The target is the ribbon-helix-helix antitoxin component of a Prevotellaceae toxin-antitoxin system, or possibly one domain of it.

Target sequence: MFSQEEIDNYRAAVLAAMLAKEDADGRKVMDEKEAKMVLRGFTDDELSDGMPFNTPEEMADMLLSD

Starting nanobody, numbered sequentially along the chain: QWQLVESGGGLVQAGGSLRLSCTASGFTFSRYVSGWYRQTAGNEREWVAFIDRRDDTEYADSVKGRFTISRDNAKNTVYLQMNSLKPEDTAVYYCATLRYRGGSLHSWGQGTPVTVSS

In silico complex, binder last:
Amino acid sequence: MFSQEEIDNYRAAVLAAMLAKEDADGRKVMDEKEAKMVLRGFTDDELSDGMPFNTPEEMADMLLSD
Amino acid sequence: QWQLVESGGGLVQAGGSLRLSCTASGFTFSRYVSGWYRQTAGNEREWVAFIDRRDDTEYADSVKGRFTISRDNAKNTVYLQMNSLKPEDTAVYYCATLRYRGGSLHSWGQGTPVTVSS
Repeated sequence: MFSQEEIDNYRAAVLAAMLAKEDADGRKVMDEKEAKMVLRGFTDDELSDGMPFNTPEEMADMLLSD
Repeated sequence: QWQLVESGGGLVQAGGSLRLSCTASGFTFSRYVSGWYRQTAGNEREWVAFIDRRDDTEYADSVKGRFTISRDNAKNTVYLQMNSLKPEDTAVYYCATLRYRGGSLHSWGQGTPVTVSS
């Protein structure tokens, strides 16, 4: 359904959303290594299934939460 | 609500081995990236090893080939097998999971101290 380029762009946007997350004190909650580790645990199929329904920010929240 | 409990630390001679354990309650490890960090006095915690939800692992260069992270989902426990220990491995070891909850990413244990004597 989605091209590889569209999925790659979505992955990059989800990564950016993870890296933008802050705690209550305004500090970033994860570094790039941690964010990449979380994101690599999800396949292109898993991400593309969510692409029509979730912004990158919503997807980042889902991947990090219950 | 949730808790991580580390164990297995202690004093060991250089070249020796230790196995650290981290057991979770109130959530399950299998959905999250989990790992071990370590910290020496006056320094920030540094990651040591990660295991992701697909059981793929990553190691810091300083421990690669000597340490092995694993997970037993039935026991909700993550392990760090530390072999060929060196004095520079001396640190407090922390188990963590990358689970964003309540404005915080890391769920930390209390830490387990490891001392490697020469």

All structures and binding outcomes described here are predicted by computation, not measured in a laboratory.

Q: What does L105M, in the nanobody's CDR3, do to the starting design?

A: Predicted binding is about the same, so the starting design remains the parent, the design on which the next candidate is built. L105 rests against target V29 and M30. Methionine keeps both hydrophobic contacts and also reaches target L64, while binder E58 stops packing against target K33.

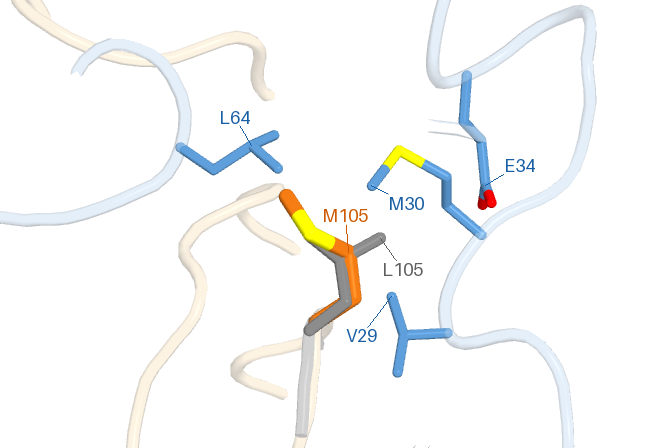
L105M beside target V29, M30, E34 and L64, with the old side chain in gray, the new one in orange and target residues in blue. Only one of the repeated predictions is pictured each time, with dashes for its possible hydrogen bonds; the text follows the consensus of the predictions, so the two can differ.

Q: How does Y32H+R99I, spanning CDR1 and CDR3, compare with the parent?

A: It ranks higher and becomes the new parent. Both positions face target D66. Histidine keeps the hydrogen bond that tyrosine makes and adds packing, while isoleucine trades arginine's salt bridge for packing. Binder W2 also settles against D66, and binder E58 loses its contacts with target K33. A closer fit around D66 may outweigh the lost charge pairs, but this candidate cannot separate the two substitutions.

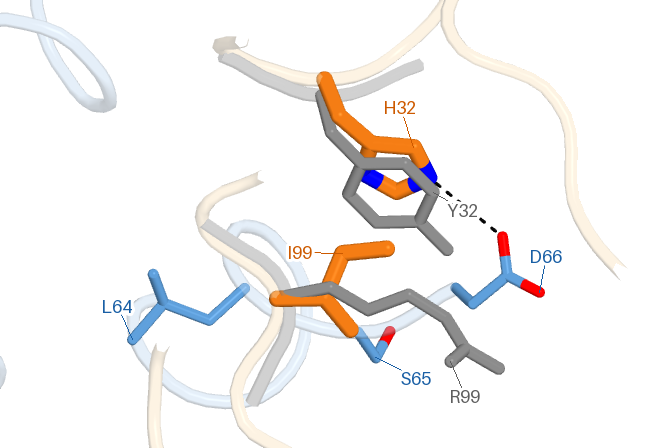
Y32H+R99I with target L64, S65 and D66.

Q: What happens with I99E in CDR3?

A: Predicted binding is weaker, and I99 stays. Glutamate still lies against target D66, but brings two negative charges together, so repulsion is the likely cause. Binder W2 also loses contact with D66, and binder Y100 loses its packing with target K21 and its hydrogen bond to the backbone of target E22.

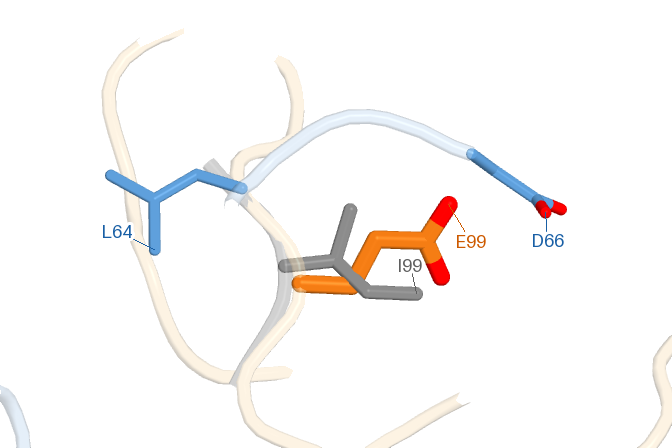
I99E with target L64 and D66.

Q: How does F50R, in CDR2, fare?

A: It brings a large predicted loss, and F50 is retained. The phenyl ring lies against K33, E34 and M37 on a target helix. With arginine, the nanobody cannot be placed reliably on the target, so its new contacts are unknown. A flexible, charged side chain is probably a poor replacement for this flat, nonpolar surface.

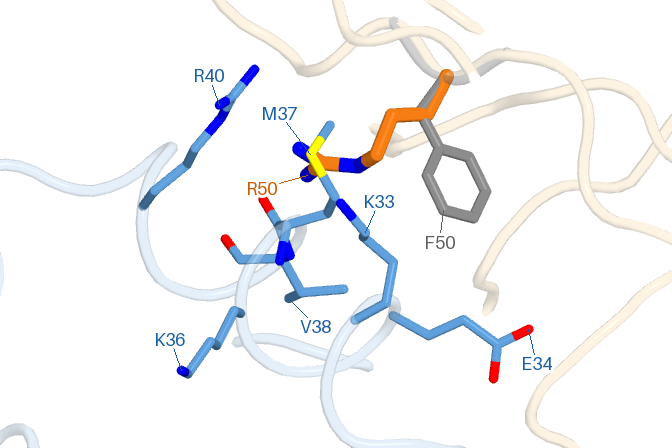
F50R laid onto the parent's pose, with target K33, E34, K36, M37, V38 and R40.

Q: What is the effect of R53Q+R54S in CDR2?

A: This candidate ranks far lower, so both arginines stay. R53 forms a salt bridge with target E46, hydrogen-bonds to the backbone of target G41, and lies against G41 and F42. Binder R54 also touches G41. Q53 only grazes the target, and S54 makes no lasting contact. Binder I99 and Y100 lose their links to target D66 and E22, respectively. Losing R53's interactions plausibly matters most, though neither substitution is tested alone.

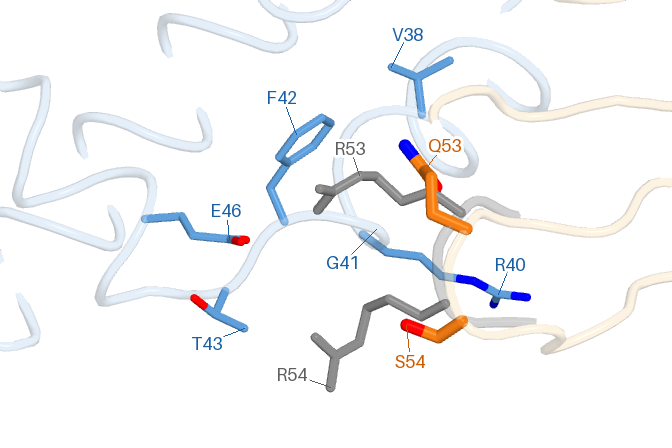
R53Q+R54S with target V38, R40, G41, F42, T43 and E46.

Q: Where does E58D, also in CDR2, rank?

A: It ranks about level with the parent, which keeps E58. Glutamate touches target M37 and pairs with target R40. The shorter aspartate instead forms a salt bridge with target K33, so one charge pair may compensate for the other.

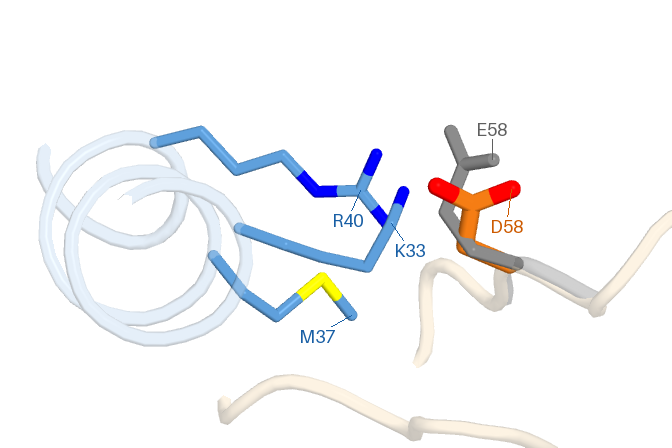
E58D with target K33, M37 and R40.

Q: What follows from F50H+L105Q, in CDR2 and CDR3?

A: Predicted binding is far weaker, and neither substitution is kept. In the parent, F50 covers target K33, E34 and M37, and L105 meets target V29 and M30. The candidate has no dependable modelled binding position. Making two hydrophobic contact residues more polar is a likely cause, but their individual shares are unknown.

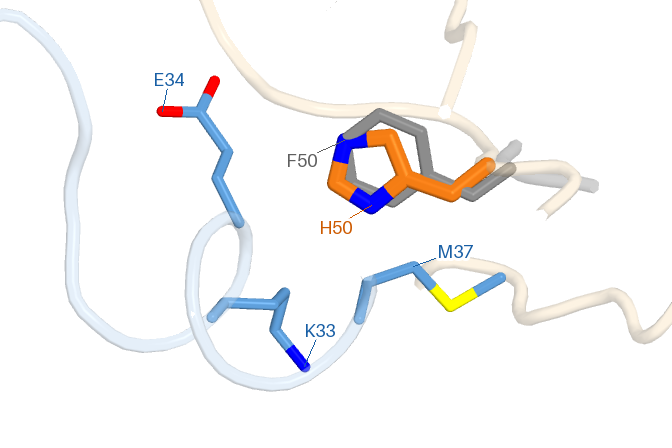
F50H with target K33, E34 and M37.

Q: What does H32Y, which restores the original CDR1 residue, do?

A: It is predicted to be harmful, so H32 stays. Tyrosine still touches target D66 but lacks the hydrogen bond that histidine makes. This isolates a benefit of histidine when I99 is present. Tyrosine does form that bond in the starting design, so its fit may depend on its neighbors.

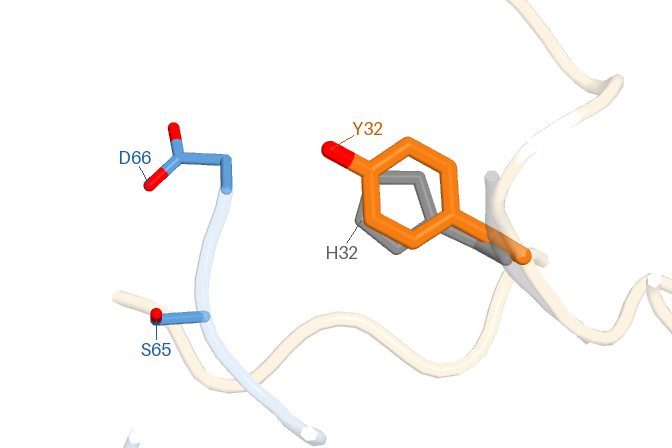
H32Y with target S65 and D66.

Q: How does D52N, in CDR2, compare?

A: It gives a predicted gain and is carried forward. Aspartate forms a salt bridge with target R40. Asparagine instead rests against target M37 and hydrogen-bonds to its backbone, while binder D56 gains packing and a salt bridge with R40. The amide can donate a hydrogen bond, unlike a charged carboxylate, so the design probably benefits from adding a backbone contact while R40 still has acidic partners.

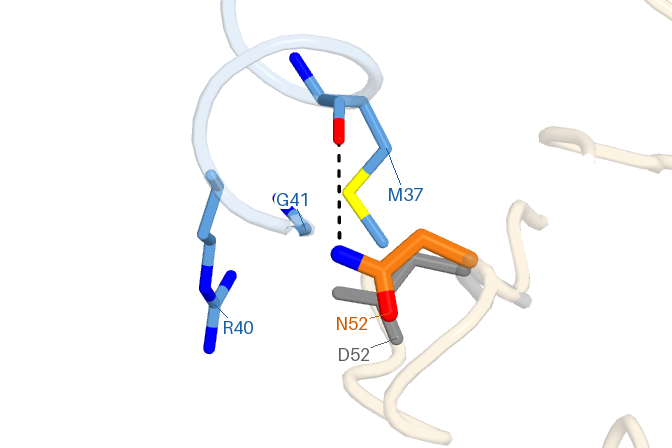
D52N with target M37, R40 and G41.

Q: What is the outcome of F29I in CDR1?

A: The candidate is superior by the score and becomes the parent. Neither phenylalanine nor isoleucine makes a persistent contact with the target, so the contacts do not explain the result. An effect on the shape of CDR1 is only a possibility.

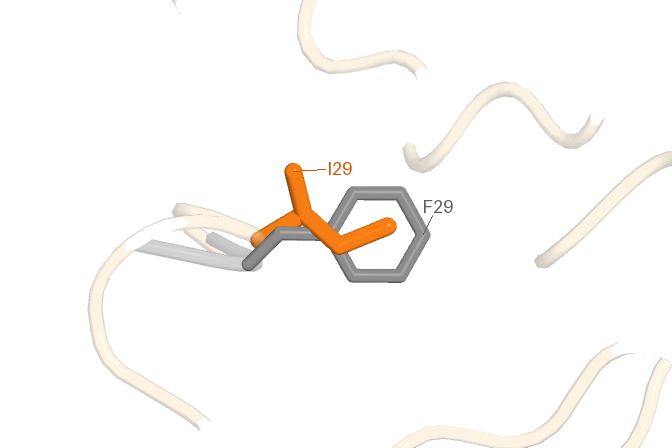
F29I, with no target residue close enough to be drawn.

Q: What does N52S do in CDR2?

A: It ranks lower, and N52 stays. Serine hardly reaches target M37, losing both the packing and the backbone hydrogen bond. Its hydroxyl can donate a hydrogen bond, but the side chain is probably too short to do so here.

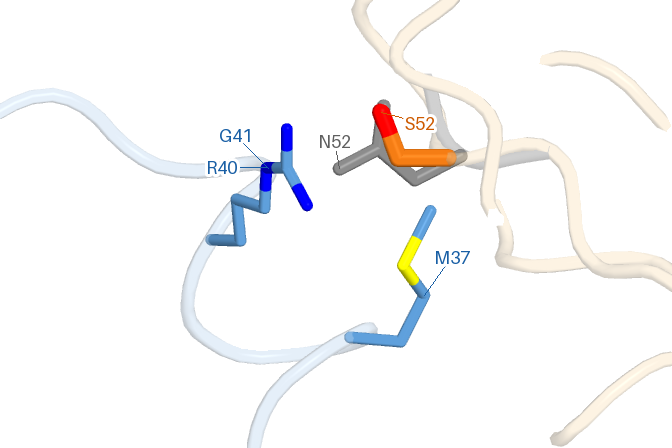
N52S with target M37, R40 and G41.

Q: How does F27Y, in CDR1, affect the design?

A: It is predicted to be harmless, but offers no gain and is not adopted. Either ring only brushes target D66, and the added hydroxyl finds no steady partner on the target.

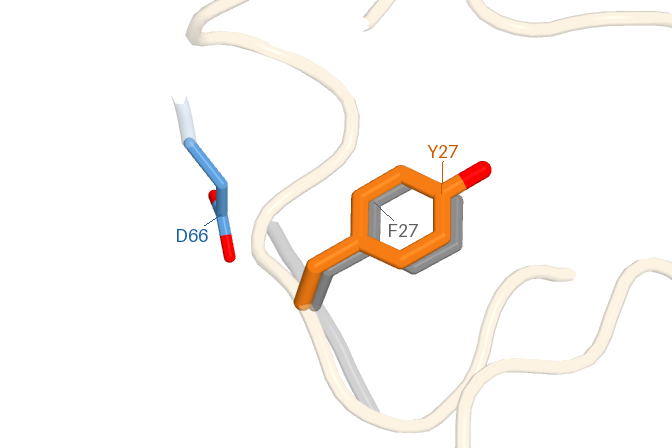
F27Y with target D66.

Q: What comes of G103N in CDR3?

A: Predicted binding is essentially unchanged, and the parent keeps G103. Glycine sits at the fringe of target D23 and V29, whereas asparagine packs against D23. An added contact does not necessarily improve a design.

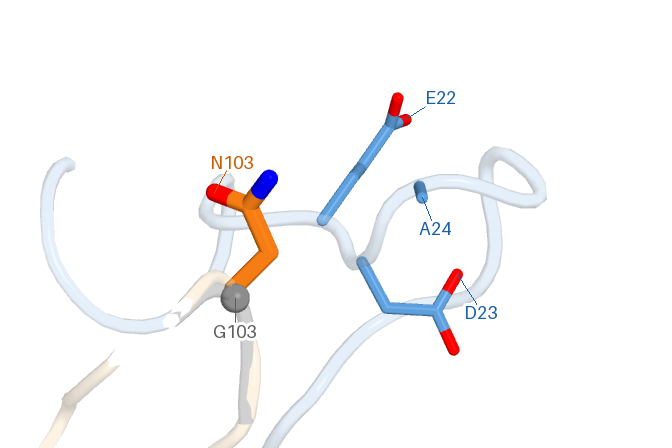
G103N with target E22, D23 and A24.

Q: Where does R31K, in CDR1, stand against the parent?

A: The two rank about equally, so R31 remains. Arginine forms a salt bridge with target D66, while lysine has no stable target contact. That bridge seems to contribute little, perhaps because other binder residues already surround D66.

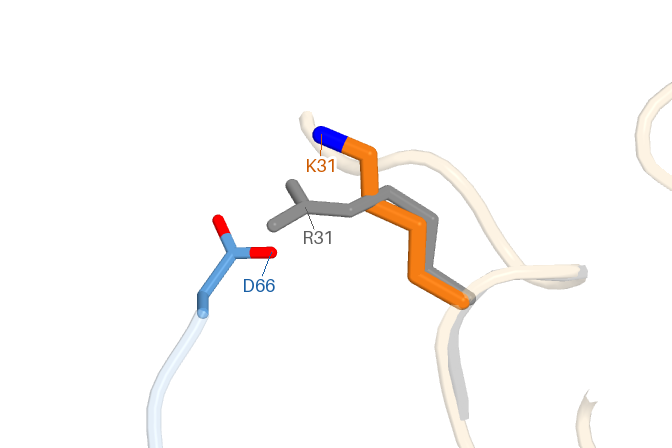
R31K with target D66.

Q: What happens with N52H in CDR2?

A: It is far inferior by the score, and N52 is kept. Histidine touches target M37 but makes no hydrogen bond to its backbone. Packing is also lost between binder D56 and target R40, and between binder I99 and target D66. The bulkier ring may fit poorly and shift the wider interface.

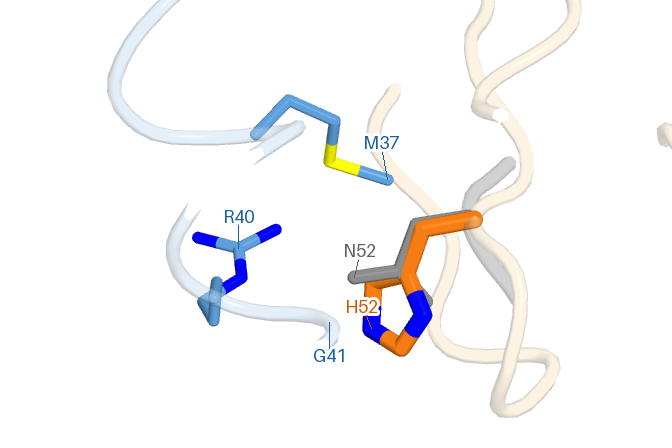
N52H with target M37, R40 and G41.

Q: How does D56E+Y100L, in CDR2 and CDR3, fare?

A: There is no clear predicted gain or loss, and the parent stands. E56 preserves the packing and salt bridge with target R40. L100 still touches target K21 and L64 and keeps the backbone-to-backbone hydrogen bond with L64, but gives up tyrosine's contact with target V29 and its bond to the target E22 backbone. Those may be dispensable, unless one substitution offsets the other.

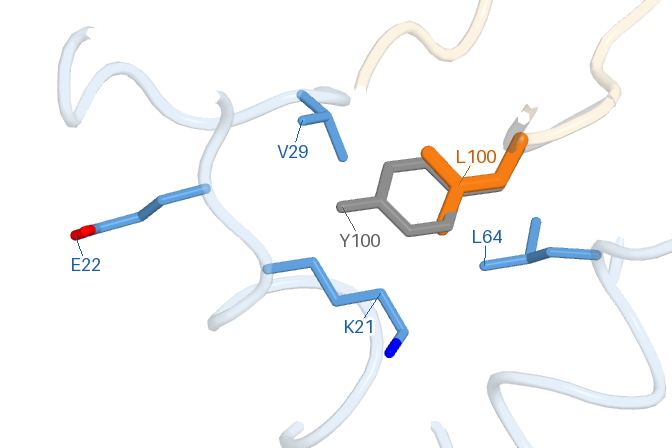
Y100L with target K21, E22, V29 and L64.

Q: What is the effect of N52P in CDR2?

A: Predicted binding is weaker, so the parent keeps N52. Proline contacts target M37 but has no hydrogen bond donor for its backbone. Nearby packing loosens between binder R53, R54 and D56 and target G41, T43 and R40, respectively. New contacts from binder D56 and E58 to target R40, and from binder L105 to target E34, apparently do not make up the difference.

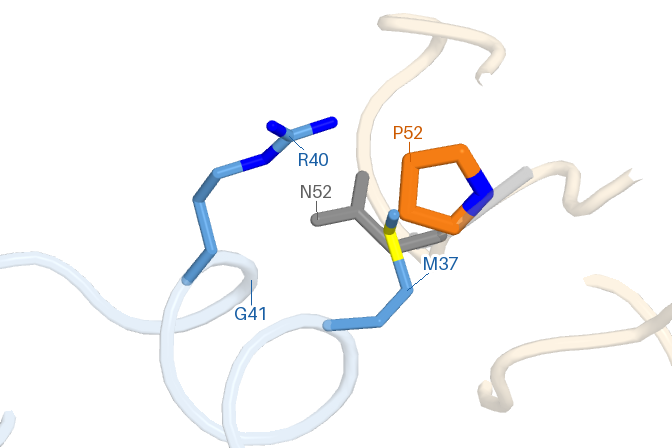
N52P with target M37, R40 and G41.

The best design overall carries F29I+Y32H+D52N+R99I. It ranks far higher than the starting nanobody, and its interface is predicted with confidence.

Final sequence: QWQLVESGGGLVQAGGSLRLSCTASGFTISRHVSGWYRQTAGNEREWVAFINRRDDTEYADSVKGRFTISRDNAKNTVYLQMNSLKPEDTAVYYCATLIYRGGSLHSWGQGTPVTVSS

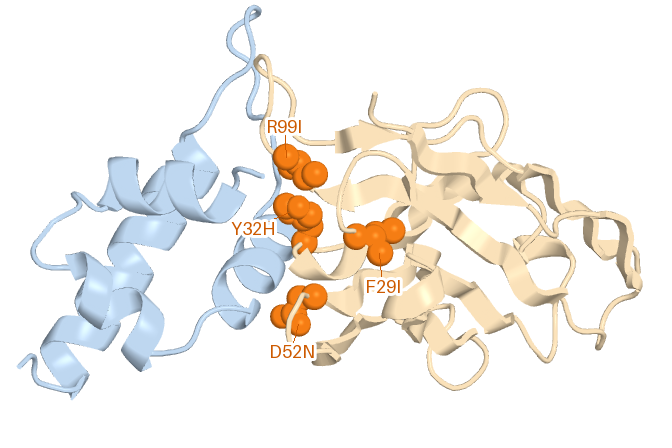
The whole final complex, with the target in pale blue, the binder in pale orange and the side chains that differ from the start as orange spheres.

The predictions favor a binder whose CDR2 fits closely along the target from K33 to E46. At binder position 50 they favor a nonpolar aromatic ring against target K33, E34 and M37. At position 52 they favor asparagine, the only residue tried there that hydrogen-bonds to the target M37 backbone. The binder's R53 and R54 are best kept together, with R53 reaching target G41 and E46. Acidic residues at binder positions 56 and 58 pair with target R40 or K33, and their length appears to matter little.

Around target D66, the predictions favor histidine at binder position 32 together with uncharged isoleucine at 99. In CDR3, hydrophobic residues at 100 and 105 cover target K21, V29, M30 and L64, with some freedom in their identity. Binder I29 is favored without any steady target contact. Binder Y37 and H106 hydrogen-bond to target E34, but their importance is untested.

The predictions argue against a negative charge at binder position 99, arginine at 50, polar residues at 50 and 105 together, and removing both arginines at 53 and 54. They also disfavor aspartate, serine, proline and especially histidine in place of N52. The substitutions tried at binder positions 27, 31 and 103 make little predicted difference.